# Tuning a minibinder against a CRISPR-associated protein

The target is a CRISPR-associated protein from the Terrabacteria group, or possibly one domain of it: MYILETFVQNLCGEFNNDEQIKRQGESGRIIHPQACHINGICNHKIKDLPKNFNGYFVIEESYYEQKGSKNFLPHLFLFTLDKNNKVVLESYEIPKSISPENFRNNNQNLKMDYKKLKKSEKFTPMIYDEENGVFTGESVSMFSPVTKFILKERVEDDILYVSEVFYEDNKKTFGFEDPIIYKRAGNL

The starting binder has 85 residues: SEKVIKMMKIIAALTEKAADEGSEEAMKQVEEKGQELVDMEDPDVELAIPNMGLLILQLAQKPSTPFNEKLLMILLNILRKLADR

The site is mostly β-sheet. Binder helices 3 and 4 cover a hydrophobic patch formed by target L73, F123, F143, F149, F166 and F174, with polar target residues such as S69, N71, H75 and K122 around it. All structures and binding outcomes here are computed, and none comes from an experiment. Each step mutates the working design, meaning the best one so far, and mutations carry forward only where stated.

## The aromatic patch and its borders

Step 1 introduces I56R and Q61E, and predicted binding is far weaker. Binder I56 lies against target F143 and F166, while Q61 hydrogen-bonds to target H75 and, backbone to backbone, to I94. The mutant cannot be placed reliably, so its contacts are unknown, though burying new charges is a plausible cost.

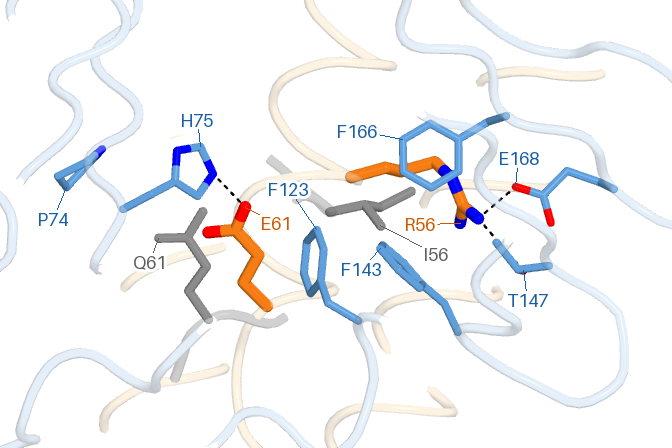
I56R and Q61E near target H75, F143 and F166, with old side chains gray, new ones orange and target residues blue. Here and below, any dashes link polar atoms that lie close in one sampled model; some don't hold up in repeat predictions, and the text doesn't count them.

Step 2, G53L with L76I, gives a poorer predicted binder. Leucine rests on target F166 and F174, which glycine only grazes, and I76 keeps target F143 while adding T147. More contact does not mean a better fit here, and the contacts alone do not explain why.

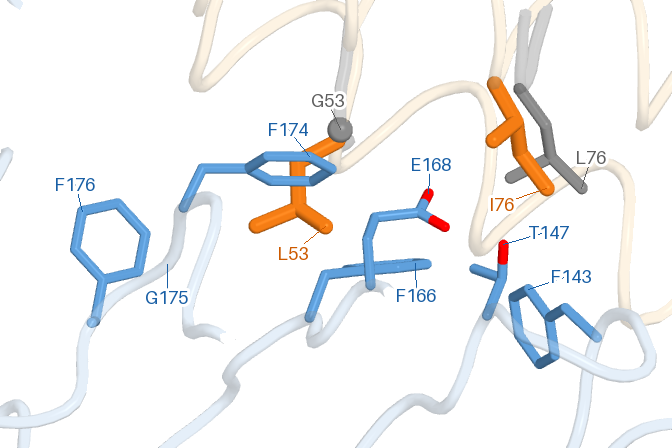
G53L and L76I beside target F143, T147, F166 and F174.

In step 3, D20N and L57Y are expected to reduce affinity. Binder position 20 stays marginal to target K96. At 57, tyrosine reaches target H75 but gives up F143 and F166, and the binder's backbone hydrogen bonds with target E93 and I94 disappear. The larger, more polar ring may fit this hydrophobic spot less well.

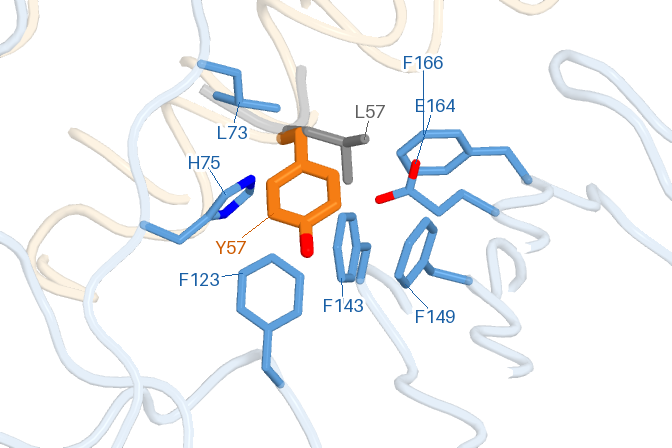
L57Y among target L73, H75, F123, F143, F149 and F166.

Step 4 pairs A60L with E69R and is predicted to impair binding severely. L60 keeps alanine's neighbors, target K122, F123 and F143, but binder I56 and L57 lose touch with F143. R69 forfeits the salt bridge to target K122. Crowding and charge reversal could both contribute.

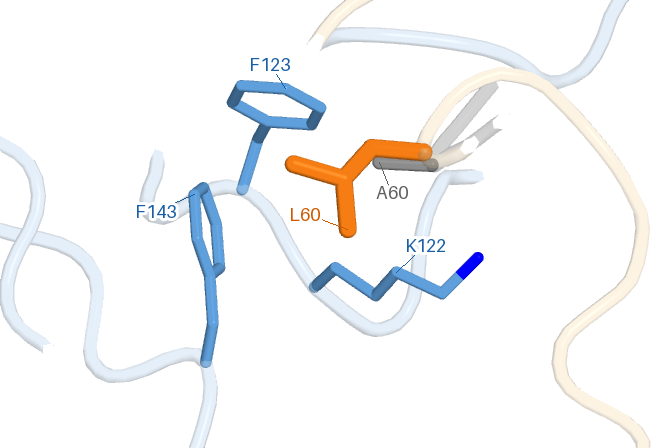
A60L against target K122, F123 and F143.

Step 5, G53S with E69Q, leaves predicted binding about the same. Serine meets target F166 and F174, and glutamine replaces the salt bridge to target K122 with a hydrogen bond. Both may be tolerated, or their effects may cancel.

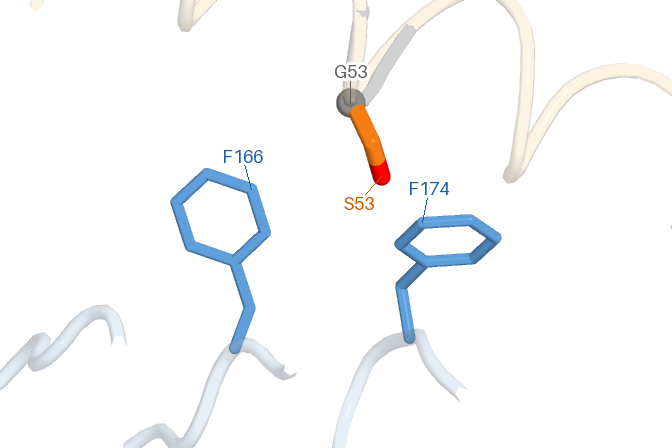
G53S next to target F166 and F174.

With S1M and N51F in step 6, the design is less likely to bind, by the model. M1 picks up target K67, but F51 only brushes target S69 and N71, to which asparagine hydrogen-bonds. Losing those bonds is the likelier cause.

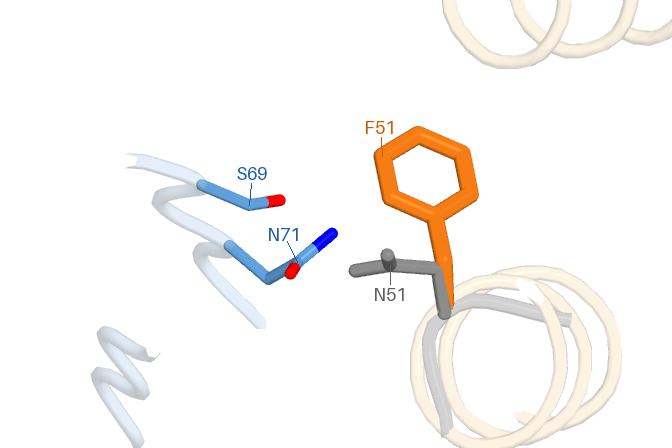
N51F beside target S69 and N71.

Step 7 combines L57Y and E69Q, making a far poorer predicted binder. The model finds no dependable placement for it. Each mutation has appeared in a less damaging pair, so disturbing both the hydrophobic contacts of binder L57 and the salt bridge to target K122 may compound the cost.

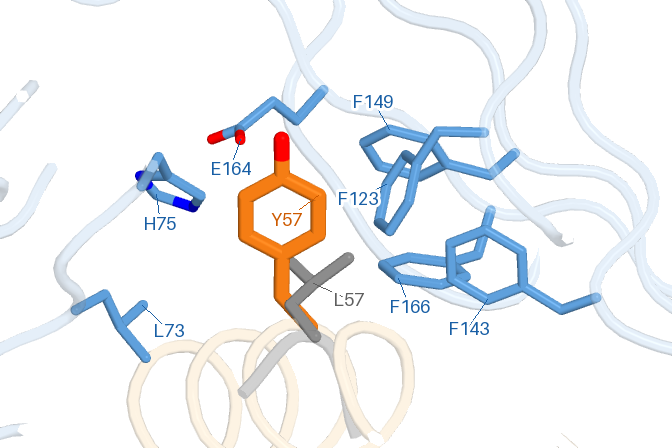
L57Y with target L73, F123, F149 and F166 around it.

Step 8 tries A60V and K62N, and predicted binding is weaker. Valine retains target K122, F123 and F143, while position 62 still only skims target P100. Binder S64 loses its backbone hydrogen bond to target E93, perhaps because one or both mutations shift the loop after helix 3.

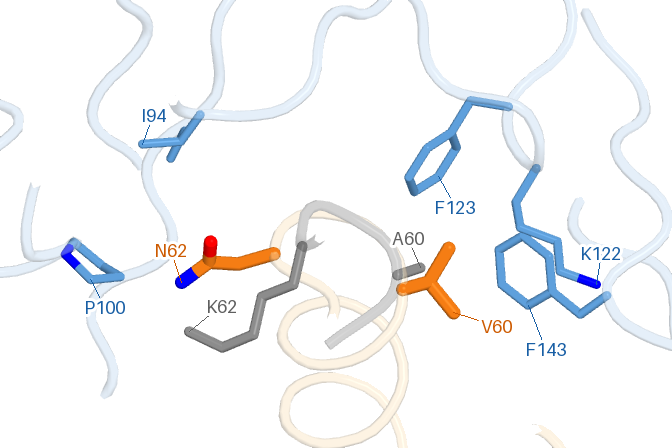
A60V and K62N near target I94, P100, K122, F123 and F143.

In step 9, G53N and D84N are predicted to impair binding. N53 presses against target F166 and F174, and position 84 loses its faint contact with target K171. Binder L79 and A83 also leave target F166 and T173, respectively, suggesting that the end of helix 4 sits less snugly.

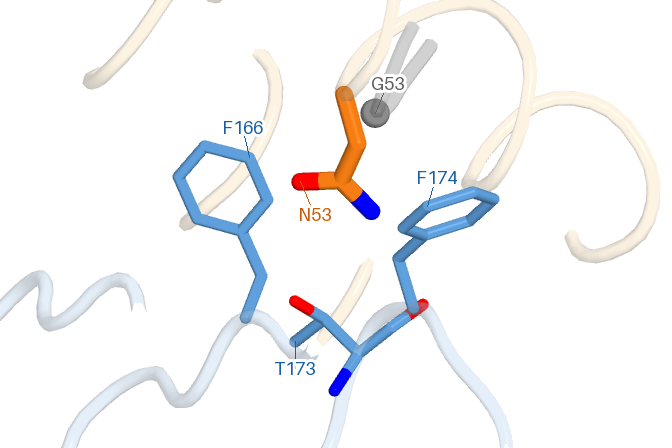
G53N alongside target F166, T173 and F174.

Step 10, A60R with R80A, is expected to reduce affinity sharply. In the working design, A60 nestles against target K122, F123 and F143, and R80 touches target E168. The mutant's position is too uncertain to read contacts from, but a long cation seems ill suited to a spot beside a lysine and two rings.

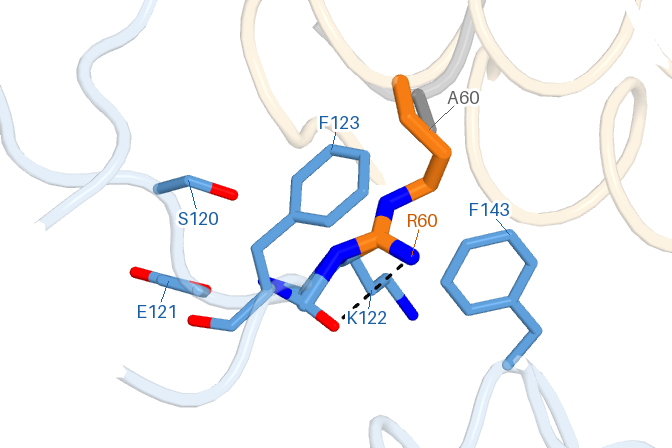
A60R near target E121, K122, F123 and F143.

## The polar edges

Step 11 makes N51D and E69D, and predicted binding is stronger. D51 preserves the hydrogen bonds to target S69 and N71. D69 keeps the salt bridge to target K122, which now also hydrogen-bonds to binder S64. A charged acceptor at 51 or a shorter acid positioning the lysine might help, but their effects cannot be separated. Both mutations join the working design.

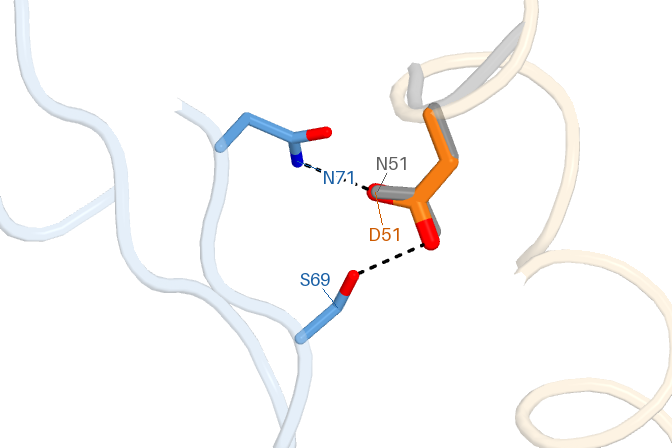
N51D facing target S69 and N71.

Step 12, I49V with P63E, makes no clear difference to predicted binding, so neither is kept. Valine holds target F174 as isoleucine does. E63 lies only loosely by target E93 and K96, whereas proline rests on K96, suggesting that this contact is dispensable.

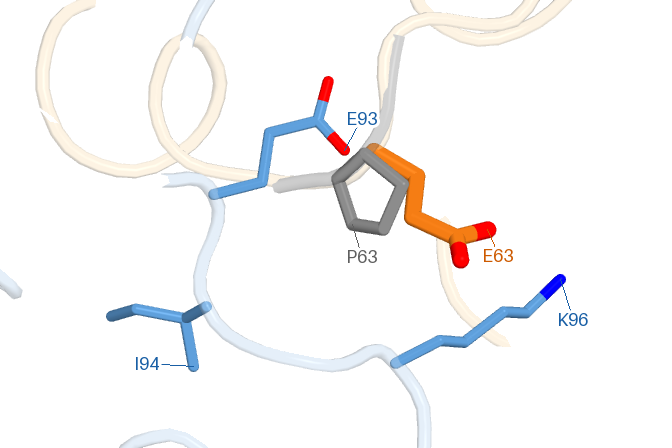
P63E by target E93, I94 and K96.

## Around target F143 and F166

In step 13, E16Y and L76F make the design much less likely to bind, by the model. Position 16 loses its light touch on target P100. F76 spreads from target F143 to T147 and F166, while binder I56 and L57 lose F143 and A60 loses target K122. The ring may be displacing helix 3.

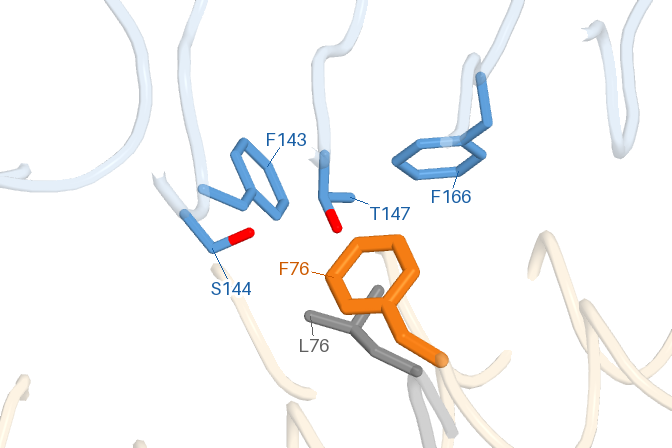
L76F against target F143, S144, T147 and F166.

Step 14 brings L79V and A83P, giving a poorer predicted binder. The two positions let go of target F166 and T173, respectively, and binder Q61 loses its backbone bond to target I94. Valine has less reach and proline tends to distort helices, either of which could loosen helix 4.

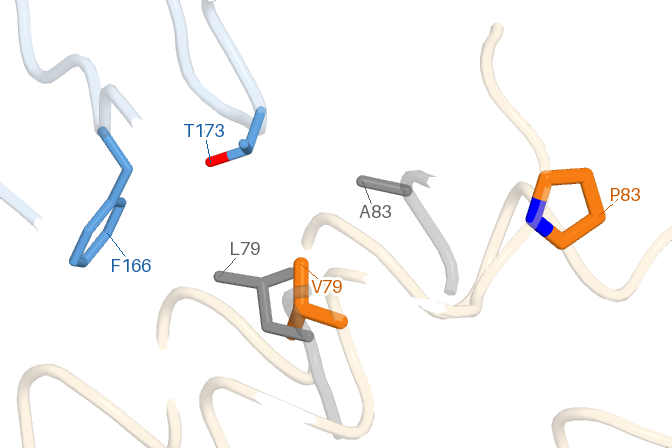
L79V and A83P opposite target F166 and T173.

Step 15, D51A with L76F, is expected to reduce affinity. Alanine cannot make the side-chain hydrogen bonds to target S69 and N71, and F76 again reaches target F143, T147 and F166. This time helix 3 keeps its F143 contacts, so L76F does not always cause the rearrangement seen in step 13.

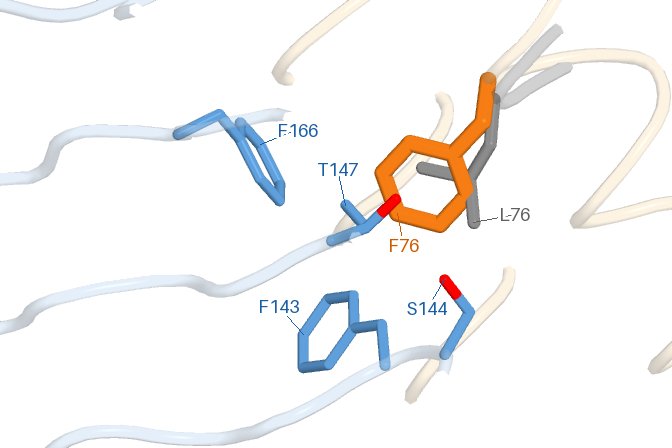
L76F with target F143, T147 and F166 nearby.

With Q58Y and A60M in step 16, predicted binding is much weaker. Y58 trades a hydrogen bond to the backbone of target F72 for contact with target P100. M60 brings extra bulk to the same target K122, F123 and F143. The lost bond, crowding or both may be responsible.

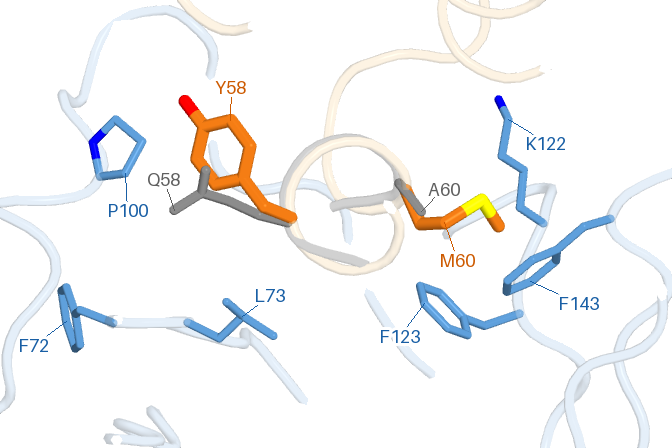
Q58Y and A60M among target F72, P100, K122, F123 and F143.

## The two ends of binder helix 3

Step 17 pairs I49V with P50H and yields a better predicted binder. Proline contacts only target F174, whereas histidine also reaches target P33, Y64 and F176. V49 eases away from target F174. The histidine's wider reach is the likelier explanation, since I49V appears in a neutral pair in step 12, but P50H is not tested alone. Both carry forward.

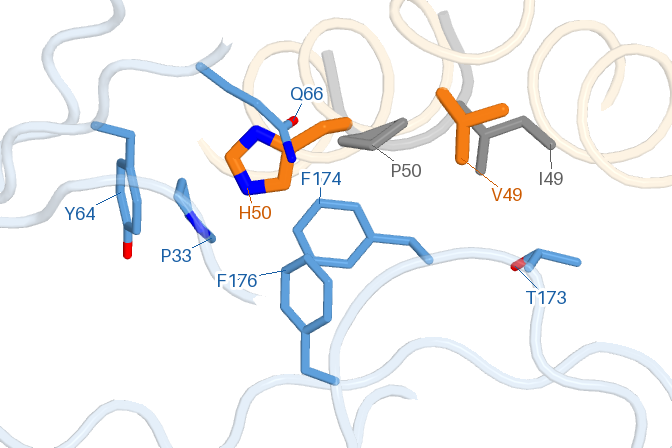
I49V and P50H near target P33, Y64, F174 and F176.

In step 18, M40I and K62R are expected to enhance affinity. Arginine settles against target P100, which lysine merely grazes. Position 40 has no stable target contact before or after, yet nearby binder D44 gains a salt bridge to target K67, so an indirect effect through that loop is possible. Both mutations are kept.

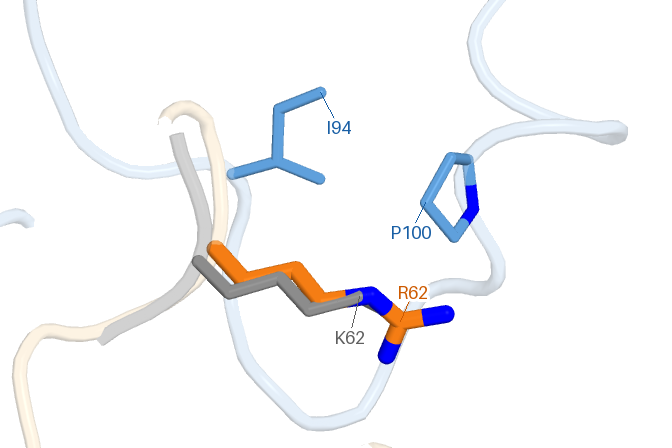
K62R beside target I94 and P100.

## What this target wants

The best design carries M40I, I49V, P50H, N51D, K62R and E69D. It is a far better predicted binder than the start, with a confidently modelled interface: SEKVIKMMKIIAALTEKAADEGSEEAMKQVEEKGQELVDIEDPDVELAVHDMGLLILQLAQRPSTPFNDKLLMILLNILRKLADR

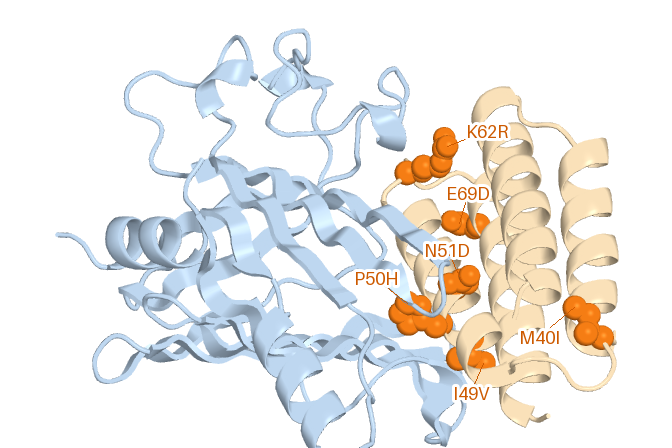
The final complex, with the target pale blue, the binder pale orange and the mutated side chains as orange spheres.

Because mutations come in pairs, preferences at single positions are inferences. The predictions favor medium-sized aliphatic side chains over the target's aromatic patch, supplied by binder L54, I56, L57, L72, L76 and L79. Between them they favor small residues: glycine or perhaps serine at 53, and alanine at 60, where every larger replacement belongs to a poorer design.

Around that core, they favor matched polar partners: binder D51 for target S69 and N71, Q58 for the backbone of target F72, Q61 for target H75, and an acid at 69 for target K122. Histidine at 50 and arginine at 62 extend the contacts at either end of helix 3.

The predictions argue against new charges at binder 56, 60 or 61, aromatic rings at 51, 57, 58 or 76, a positive charge at 69, and a shorter side chain at 79 combined with proline at 83.